Biochemist: How does a small protein grip a surface that mixes greasy side chains with charges and bare glycine backbone? That is the problem posed by our target, an ester cyclase from Microbacteriaceae.

Target sequence: MGHEQVVLDFMDDVLNNHNPANAGKYLTEGMAWHGGTVGTVAGRDNVAGLMGAVVGAIPDLHAELQDMAVQDDKVVVRLVVTGTLQGDLLGVTGTGQAVRWDAIDYYRLEDGLIAEEWAGEDFTAFLNTSGAYRAPWIQ

Starting minibinder, 65 residues: QDVPEIYQEYEDAYYSYMEDVLKNGTFDPKEIEKFLKDYNKMSAKFFKYLMNGMTDEEFRESLKQ

Folding the sequences together gives this model.
């Protein structure tokens, strides 16, 4: 199985089919997730918990693949993420509002599992579509 | 230059870089990791500006770090 297929299977199962309890199957025990505001989340179980929090806040979350590049043990994906914000996320109260943001995620694979991720989430698009901040450069 | 414009220019540079990476299909791992680290650092600063009461002056000062 190619490195890109591990990432695609993770996204499909955990995010798009809303099975965050399955996250650990795709992750190394020492998985490191690097975000911006959230900082670094370290450990398989902690990263699975992060996926659970996101999917829990947006139960109909859909991450649509836009572009992908694969080089050795590294995978880069560009996604458009959509859904309905039902729970609280990043200080925004969910009231059933539609949300949409872009993400660029960079993965390092190790022995057929995700060992590290740098998550470039466009939080201003999230804040804008959720109604928490009107970004003047977003339509 | 106001703070939202500063951040917009940074966002534009980020997306331009990443579009080139994805279009070309090849990348330098050390370079992309540094770029993502820098992007995440800047986005966290702007989040504090928007959500946690950071002033324009405090945001501008944070760019020196």
């Amino acid at each position: 199985m190619g490195h890109e297929q591990v990432v695609l299977d993770f996204m499909d199962d955990v995010l798009n089919n809303h099975n965050p309890a399955n996250a650990g199957k795709y992750l190394t025990e020492g998985m490191a997730w690097h975000g911006g505001t959230v900082g670094t989340v370290a450990g398989r179980d902690n990263v699975a918990g992060l996926m659970g929090a996101v999917v829990g806040a947006i139960p109909d979350l859909h991450a649509e693949l836009q572009d992908m590049a694969v080089q050795d043990d590294k995978v880069v994906v560009r996604l458009v993420v959509t859904g309905t914000l039902q729970g609280d996320l990043l200080g925004v109260t969910g009231t059933g509002q539609a949300v949409r943001w872009d993400a660029i995620d960079y993965y390092r694979l190790e022995d057929g599992l995700i060992a590290e991720e740098w998550a470039g989430e466009d939080f201003t698009a999230f804040l804008n579509t959720s109604g928490a901040y009107r970004a003047p450069w977003i339509q | 230059q106001d703070v939202p414009e500063i951040y917009q220019e940074y966002e534009d540079a980020y997306y331009s870089y990443m579009e080139d990476v994805l279009k070309n299909g090849t990348f330098d791992p050390k370079e992309i990791e540094k770029f993502l680290k820098d992007y995440n650092k800047m986005s966290a600063k702007f989040f504090k500006y928007l959500m946690n009461g950071m002033t324009d002056e405090e945001f501008r000062e944070s760019l020196k770090q």

Structural biologist: The binder meets it with two helices and the loop between them. Every structure and binding outcome here comes from computational prediction, with no assay behind it. Each design adds mutations to the best design so far, initially the starting binder.

Biochemist: Would you keep Tyr7Gly + Tyr15Leu + Pro29Met or drop it?

Structural biologist: Drop it; predicted binding suffers badly. In the first helix, Gly7 gives up nearly all of tyrosine's contact with target Thr124 and Trp137, while Leu15 loses target Ile104 and a hydrogen bond to target Asp122. Met29, in the second helix, gains packing around target Tyr106, but losing two rings probably outweighs that.

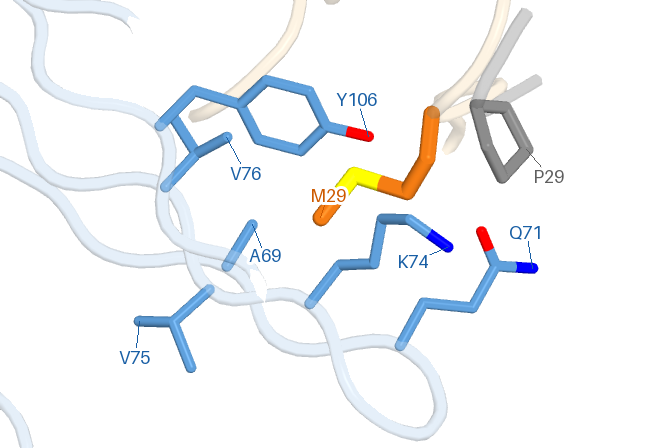
Pro29Met near target Gln71, Lys74, Val76 and Tyr106, with the old side chain gray, the new one orange and target residues blue. The close-ups each come from a single predicted structure, whose polar contacts are dashed; the text counts only contacts that most of the models share.

Biochemist: Tyr15Arg + Pro29Ser + Phe46Met would impair recognition of the target. True?

Structural biologist: True, as modelled. Arg15 finds no lasting partner where tyrosine lay against target Asp102, Ile104 and Asp122, so a complementary charge seems a poor substitute. In the second helix, Met46 lets go of target Phe123 and Trp137. Ser29 hydrogen-bonds to target Tyr106 without rescuing the design.

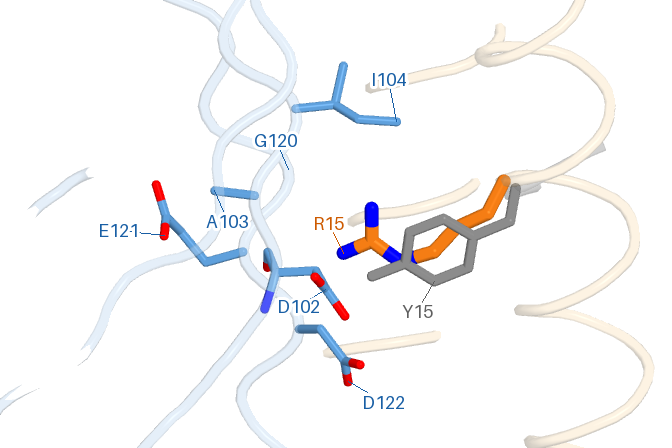
Tyr15Arg near target Asp102, Ile104 and Asp122.

Biochemist: Pick the word for binding with Leu22Arg + Phe27Trp: stronger or weaker?

Structural biologist: Neither; it is predicted to be about equal, so the starting binder stays. Arg22, in the first helix, loses leucine's contact with target Met68 and Val76 and brings a like charge near target Arg78. The loop's larger Trp27 reaches target Ala69 and Val70, though the backbone hydrogen bond to target Gln71 goes. Gains and losses may cancel.

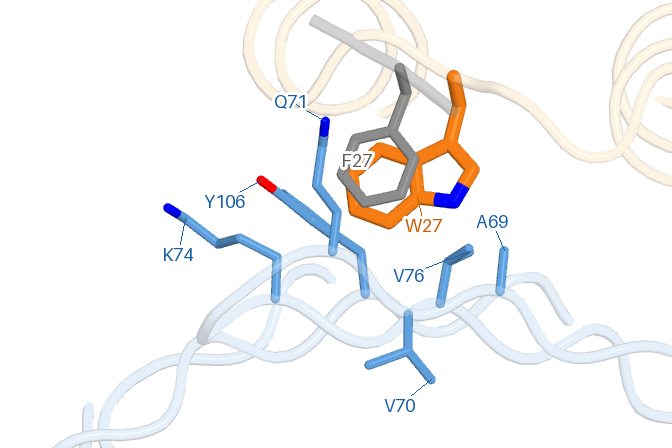
Phe27Trp near target Ala69, Val70, Gln71 and Tyr106.

Biochemist: Is Tyr7Lys + Leu22Gln + Leu36Ile a gain or a loss?

Structural biologist: Seemingly a wash in the prediction, and it is not carried forward. Lys7 trades contact with target Thr124 for a salt bridge to target Asp122. Gln22 packs less than leucine but hydrogen-bonds to the backbone of target Met68. Ile36, in the second helix, retains target Tyr106 and Trp118 and adds target Ile104.

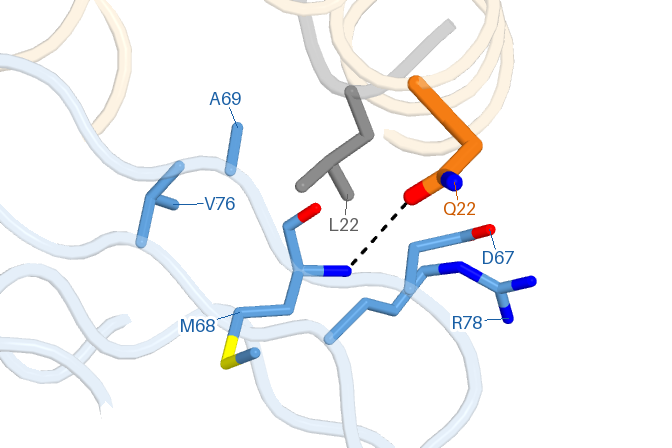
Leu22Gln near target Asp67, Met68, Val76 and Arg78.

Biochemist: Tell me what Leu22Tyr + Phe27Ile + Phe47Met does to affinity.

Structural biologist: It lowers predicted affinity sharply. Tyr22 adds hydrogen bonds to the target backbone, and Ile27 preserves the loop's contacts. In the second helix, Met47 gains target Leu127 but leaves target Thr37 and Leu90, which phenylalanine reached. That missing ring is a plausible cause, although the three mutations cannot be separated.

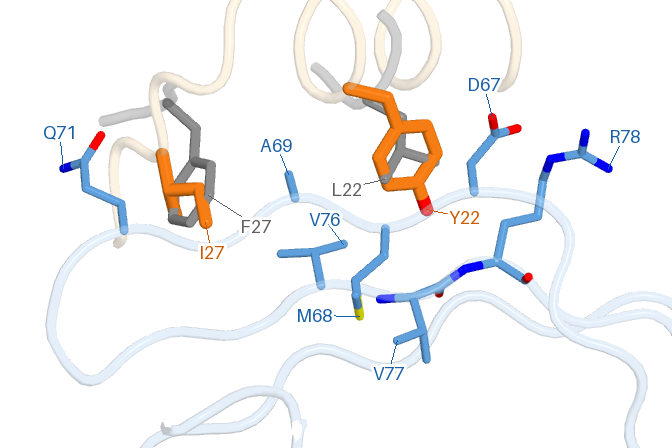
Phe27Ile + Leu22Tyr near target Asp67, Gln71, Val77 and Arg78.

Biochemist: Does Tyr15Asp + Phe46Val make the binder stickier?

Structural biologist: No, it is predicted to be less sticky. Asp15 loses tyrosine's contacts, and a negative charge should be unwelcome near target Asp102 and Asp122. Val46 only grazes target Thr124, apparently too short to reach the target's Phe123 and Trp137 rings.

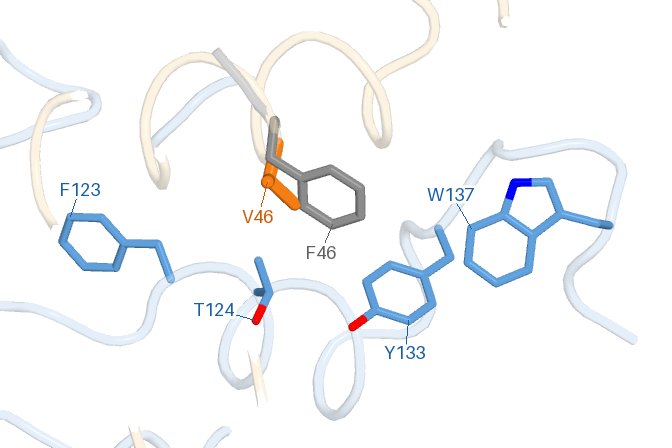
Phe46Val near target Phe123, Thr124, Tyr133 and Trp137.

Biochemist: Keep or drop Leu22Gly + Leu36His?

Structural biologist: Drop it; computed binding suffers greatly. The binder cannot be placed reliably, so its new contacts are unknown. Leu22 had rested against target Asp67, Met68, Val76 and Arg78, and Leu36 against target Tyr106 and Trp118. Glycine removes a side chain and can loosen a helix, while histidine is more polar than leucine; either could contribute.

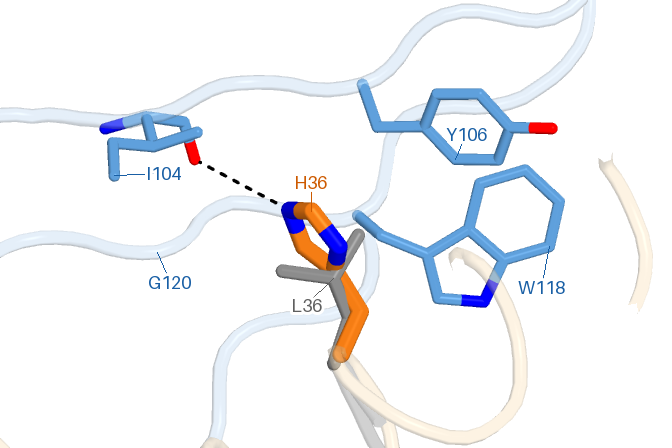
Leu36His with target Ile104, Tyr106 and Trp118.

Biochemist: Thr26Lys + Lys37Asn would impair recognition. True?

Structural biologist: Not true; predicted recognition improves, and this becomes the best design so far. In the second helix, Lys37 had no stable partner, whereas Asn37 hydrogen-bonds to target Trp118. Loop position 26 merely brushes target Gln71 before and after. The short amide's new bond is the likelier explanation, but neither mutation appears alone.

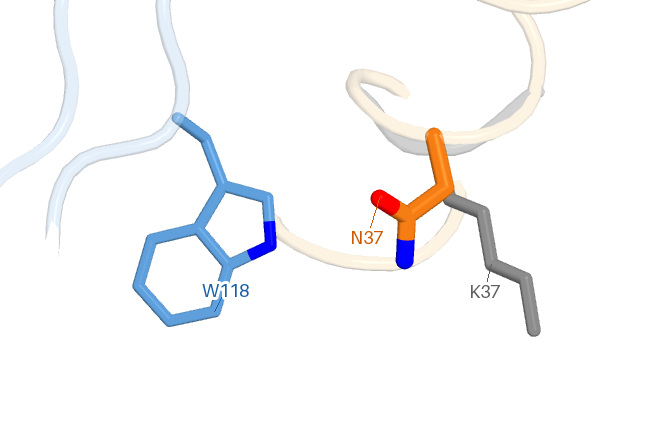
Lys37Asn near target Trp118.

Biochemist: Stronger or weaker with Tyr14Met + Ile32Leu + Leu36Tyr?

Structural biologist: Weaker, by prediction. Met14, in the first helix, loses target Ile104, and Leu32, in the second, loses target Val76. Tyr36 touches more of the target and bonds to its backbone, yet binder Asn37 loses its hydrogen bond to target Trp118. The bulkier ring may gain contacts at its neighbors' expense.

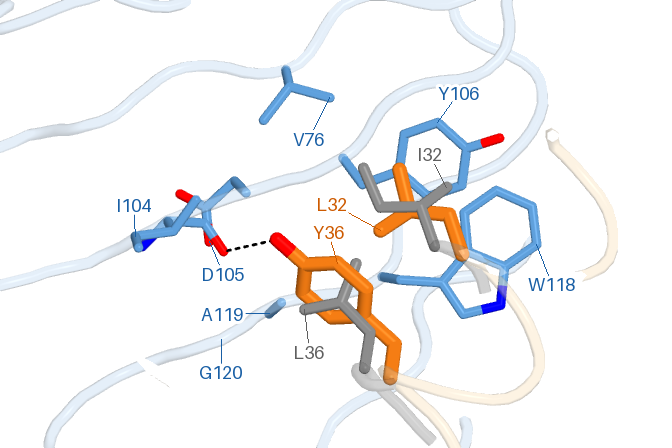
Leu36Tyr + Ile32Leu near target Val76, Ile104, Tyr106 and Trp118.

Biochemist: In your view, is Leu22Val a gain or a loss?

Structural biologist: Seemingly neither; modelled binding holds level, and leucine stays. Valine loses target Met68 but still meets target Asp67, Val76 and Arg78, suggesting that a smaller hydrophobic side chain covers enough of this patch.

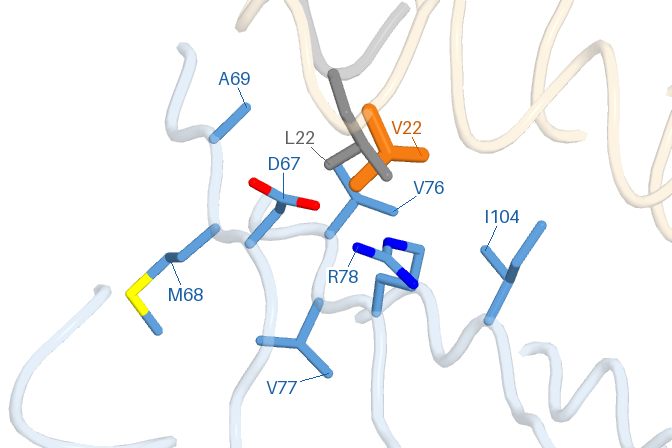
Leu22Val near target Asp67, Met68, Val76 and Arg78.

Biochemist: Tell me what Tyr7Glu + Asn40Leu + Phe46Ile does to affinity.

Structural biologist: It lowers the expected affinity. Glu7 keeps tyrosine's partners but puts a negative charge beside target Asp122. Leu40, in the second helix, packs more widely but cannot make asparagine's hydrogen bond to the backbone of target Ala119. Ile46 loses target Tyr133 and Trp137. Any of these could be costly.

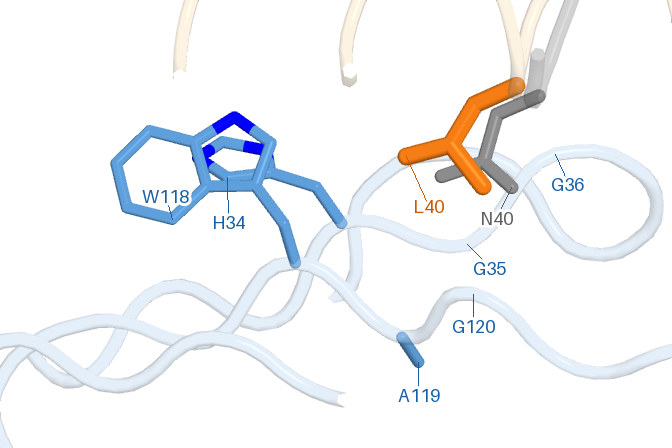
Asn40Leu near target His34, Gly35, Gly36 and Ala119.

Biochemist: Does Tyr14Phe make the binder stickier?

Structural biologist: Yes, stickier in the prediction, making this the best design so far. Both rings lie against target Ile104, and no new contact explains the gain. Removing the hydroxyl might spare the cost of stripping water from a polar group beside a hydrophobic surface.

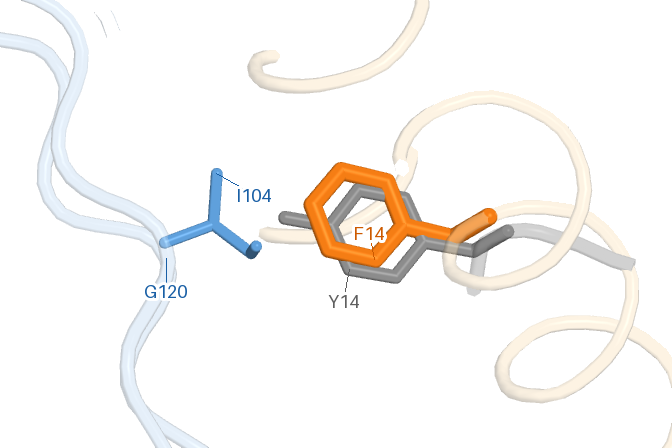
Tyr14Phe near target Ile104 and Gly120.

Biochemist: Would you keep or drop Gln8Lys + Glu11Leu + Phe27Trp?

Structural biologist: Keep it; predicted binding improves, and it is now the best design so far. In the first helix, Lys8 touches target Trp137 as glutamine did. Leu11 gives up glutamate's hydrogen bond to that tryptophan but nestles against it, and removes a like charge beside target Asp122. Trp27 adds target Ala69 and Val70 and a hydrogen bond to target Tyr106, this time keeping the backbone bond to target Gln71. Less repulsion and broader packing may both help, though Phe27Trp brought no net gain alongside Leu22Arg.

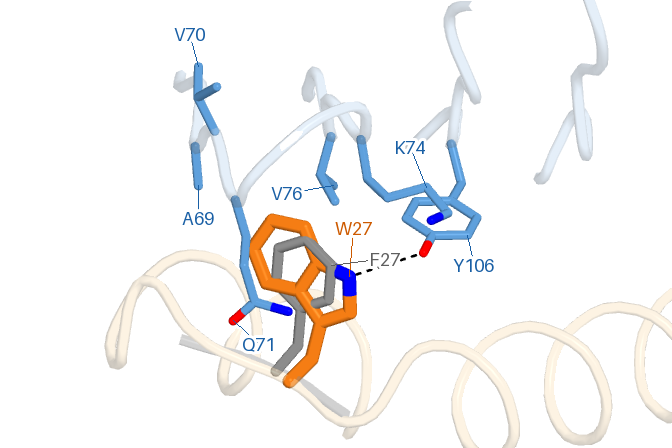
Phe27Trp near target Ala69, Val70, Gln71 and Tyr106.

Biochemist: Pick the word for Pro4Ser + Val21Gln: stronger or weaker?

Structural biologist: Much weaker, as computed. Both original residues, in the first helix, only skim the target. Ser4 now meets target Pro136, while Gln21 loses a faint contact with target Val76. Elsewhere, binder Tyr7, Leu11 and Phe14 lose target Phe123, Trp137 and Gly120, respectively. The helix may shift, since the local changes hardly explain so large a fall.

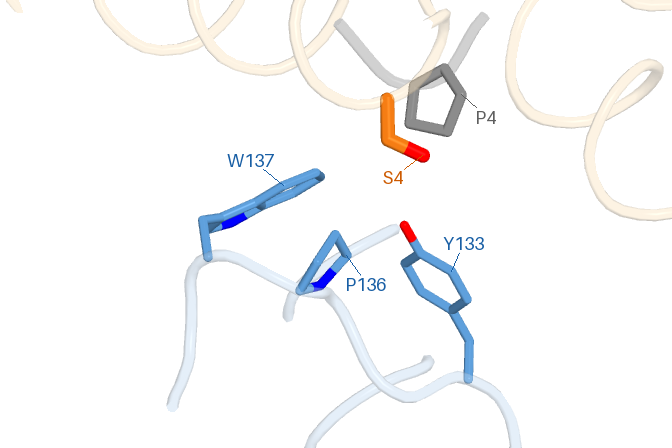
Pro4Ser near target Tyr133, Pro136 and Trp137.

Biochemist: Is Met51Phe a gain or a loss for binding?

Structural biologist: A predicted wash, so methionine stays. At this second-helix position, methionine touches target Gly91 and Leu127, and phenylalanine keeps only the latter. A rigid ring seems to offer nothing over the flexible chain.

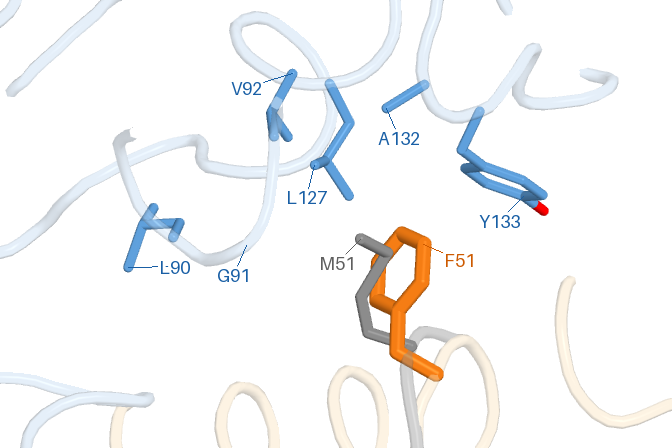
Met51Phe near target Leu90, Gly91 and Leu127.

Biochemist: What does Ser43Thr do to affinity?

Structural biologist: It leaves computed affinity about unchanged, and serine stays. Threonine, with an extra methyl group on the second helix, keeps target Phe123 and adds target Gly36. Binder Tyr7 and Tyr39 lose some packing, perhaps offsetting that.

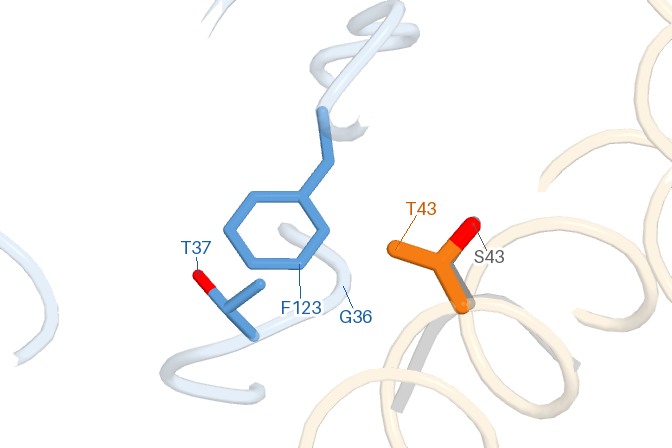
Ser43Thr near target Gly36, Thr37 and Phe123.

Biochemist: Does Val21Ala make the binder stickier?

Structural biologist: No, less sticky as modelled. Alanine loses valine's light touch on target Val76. Binder Tyr15 also leaves target Asp122 for other contacts, and binder Glu19 loses its salt bridge to target Arg78. Both designs that replace Val21 fare worse, so it may help position the first helix.

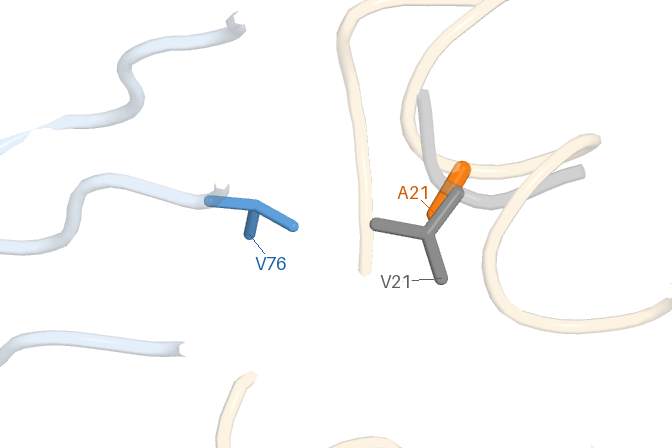
Val21Ala near target Val76.

Biochemist: Which design is best overall?

Structural biologist: The one carrying Gln8Lys + Glu11Leu + Tyr14Phe + Thr26Lys + Phe27Trp + Lys37Asn. It is predicted to bind far better than the starting binder, with a confidently modelled interface.

Final sequence: QDVPEIYKEYLDAFYSYMEDVLKNGKWDPKEIEKFLNDYNKMSAKFFKYLMNGMTDEEFRESLKQ

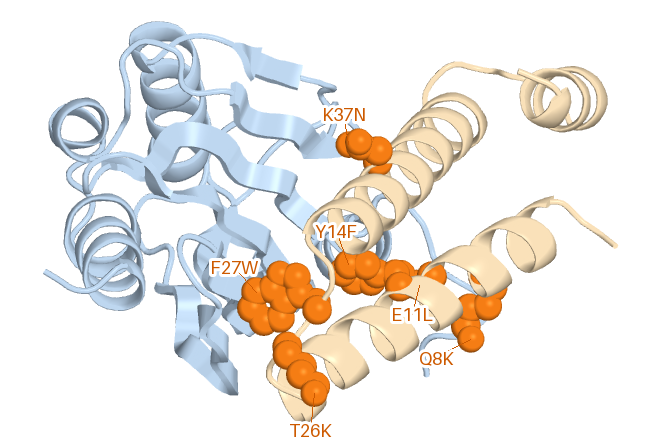
The whole final complex, with the target pale blue, the binder pale orange and side chains that differ from the start as orange spheres.

Biochemist: What does this target want from a binder?

Structural biologist: The predictions favor broad hydrophobic coverage with a few well-placed polar bonds. The binder's Tyr7, Phe46 and Phe47 rings gather around target Phe123, with the first two also reaching target Trp137. Across the target's strands, the favored binder residues are Phe14 without a hydroxyl, a large ring at 27, and medium aliphatic side chains at 22 and 36, though 22 tolerates some variety. Beside target Asp122, the best design has uncharged Leu11.

The favored polar links join binder Tyr15 to target Asp122, binder Glu19 to target Arg78, binder Asn37 to target Trp118, and binder Asn40 to the target's backbone.

The predictions discourage removing the binder's rings at 15, 46 and 47, placing acids near target Asp122, and replacing binder Val21, however peripheral it looks. Much of this rests on mutations made in groups; the preferences for Phe14 over tyrosine and Val21 over alanine each come from a single change.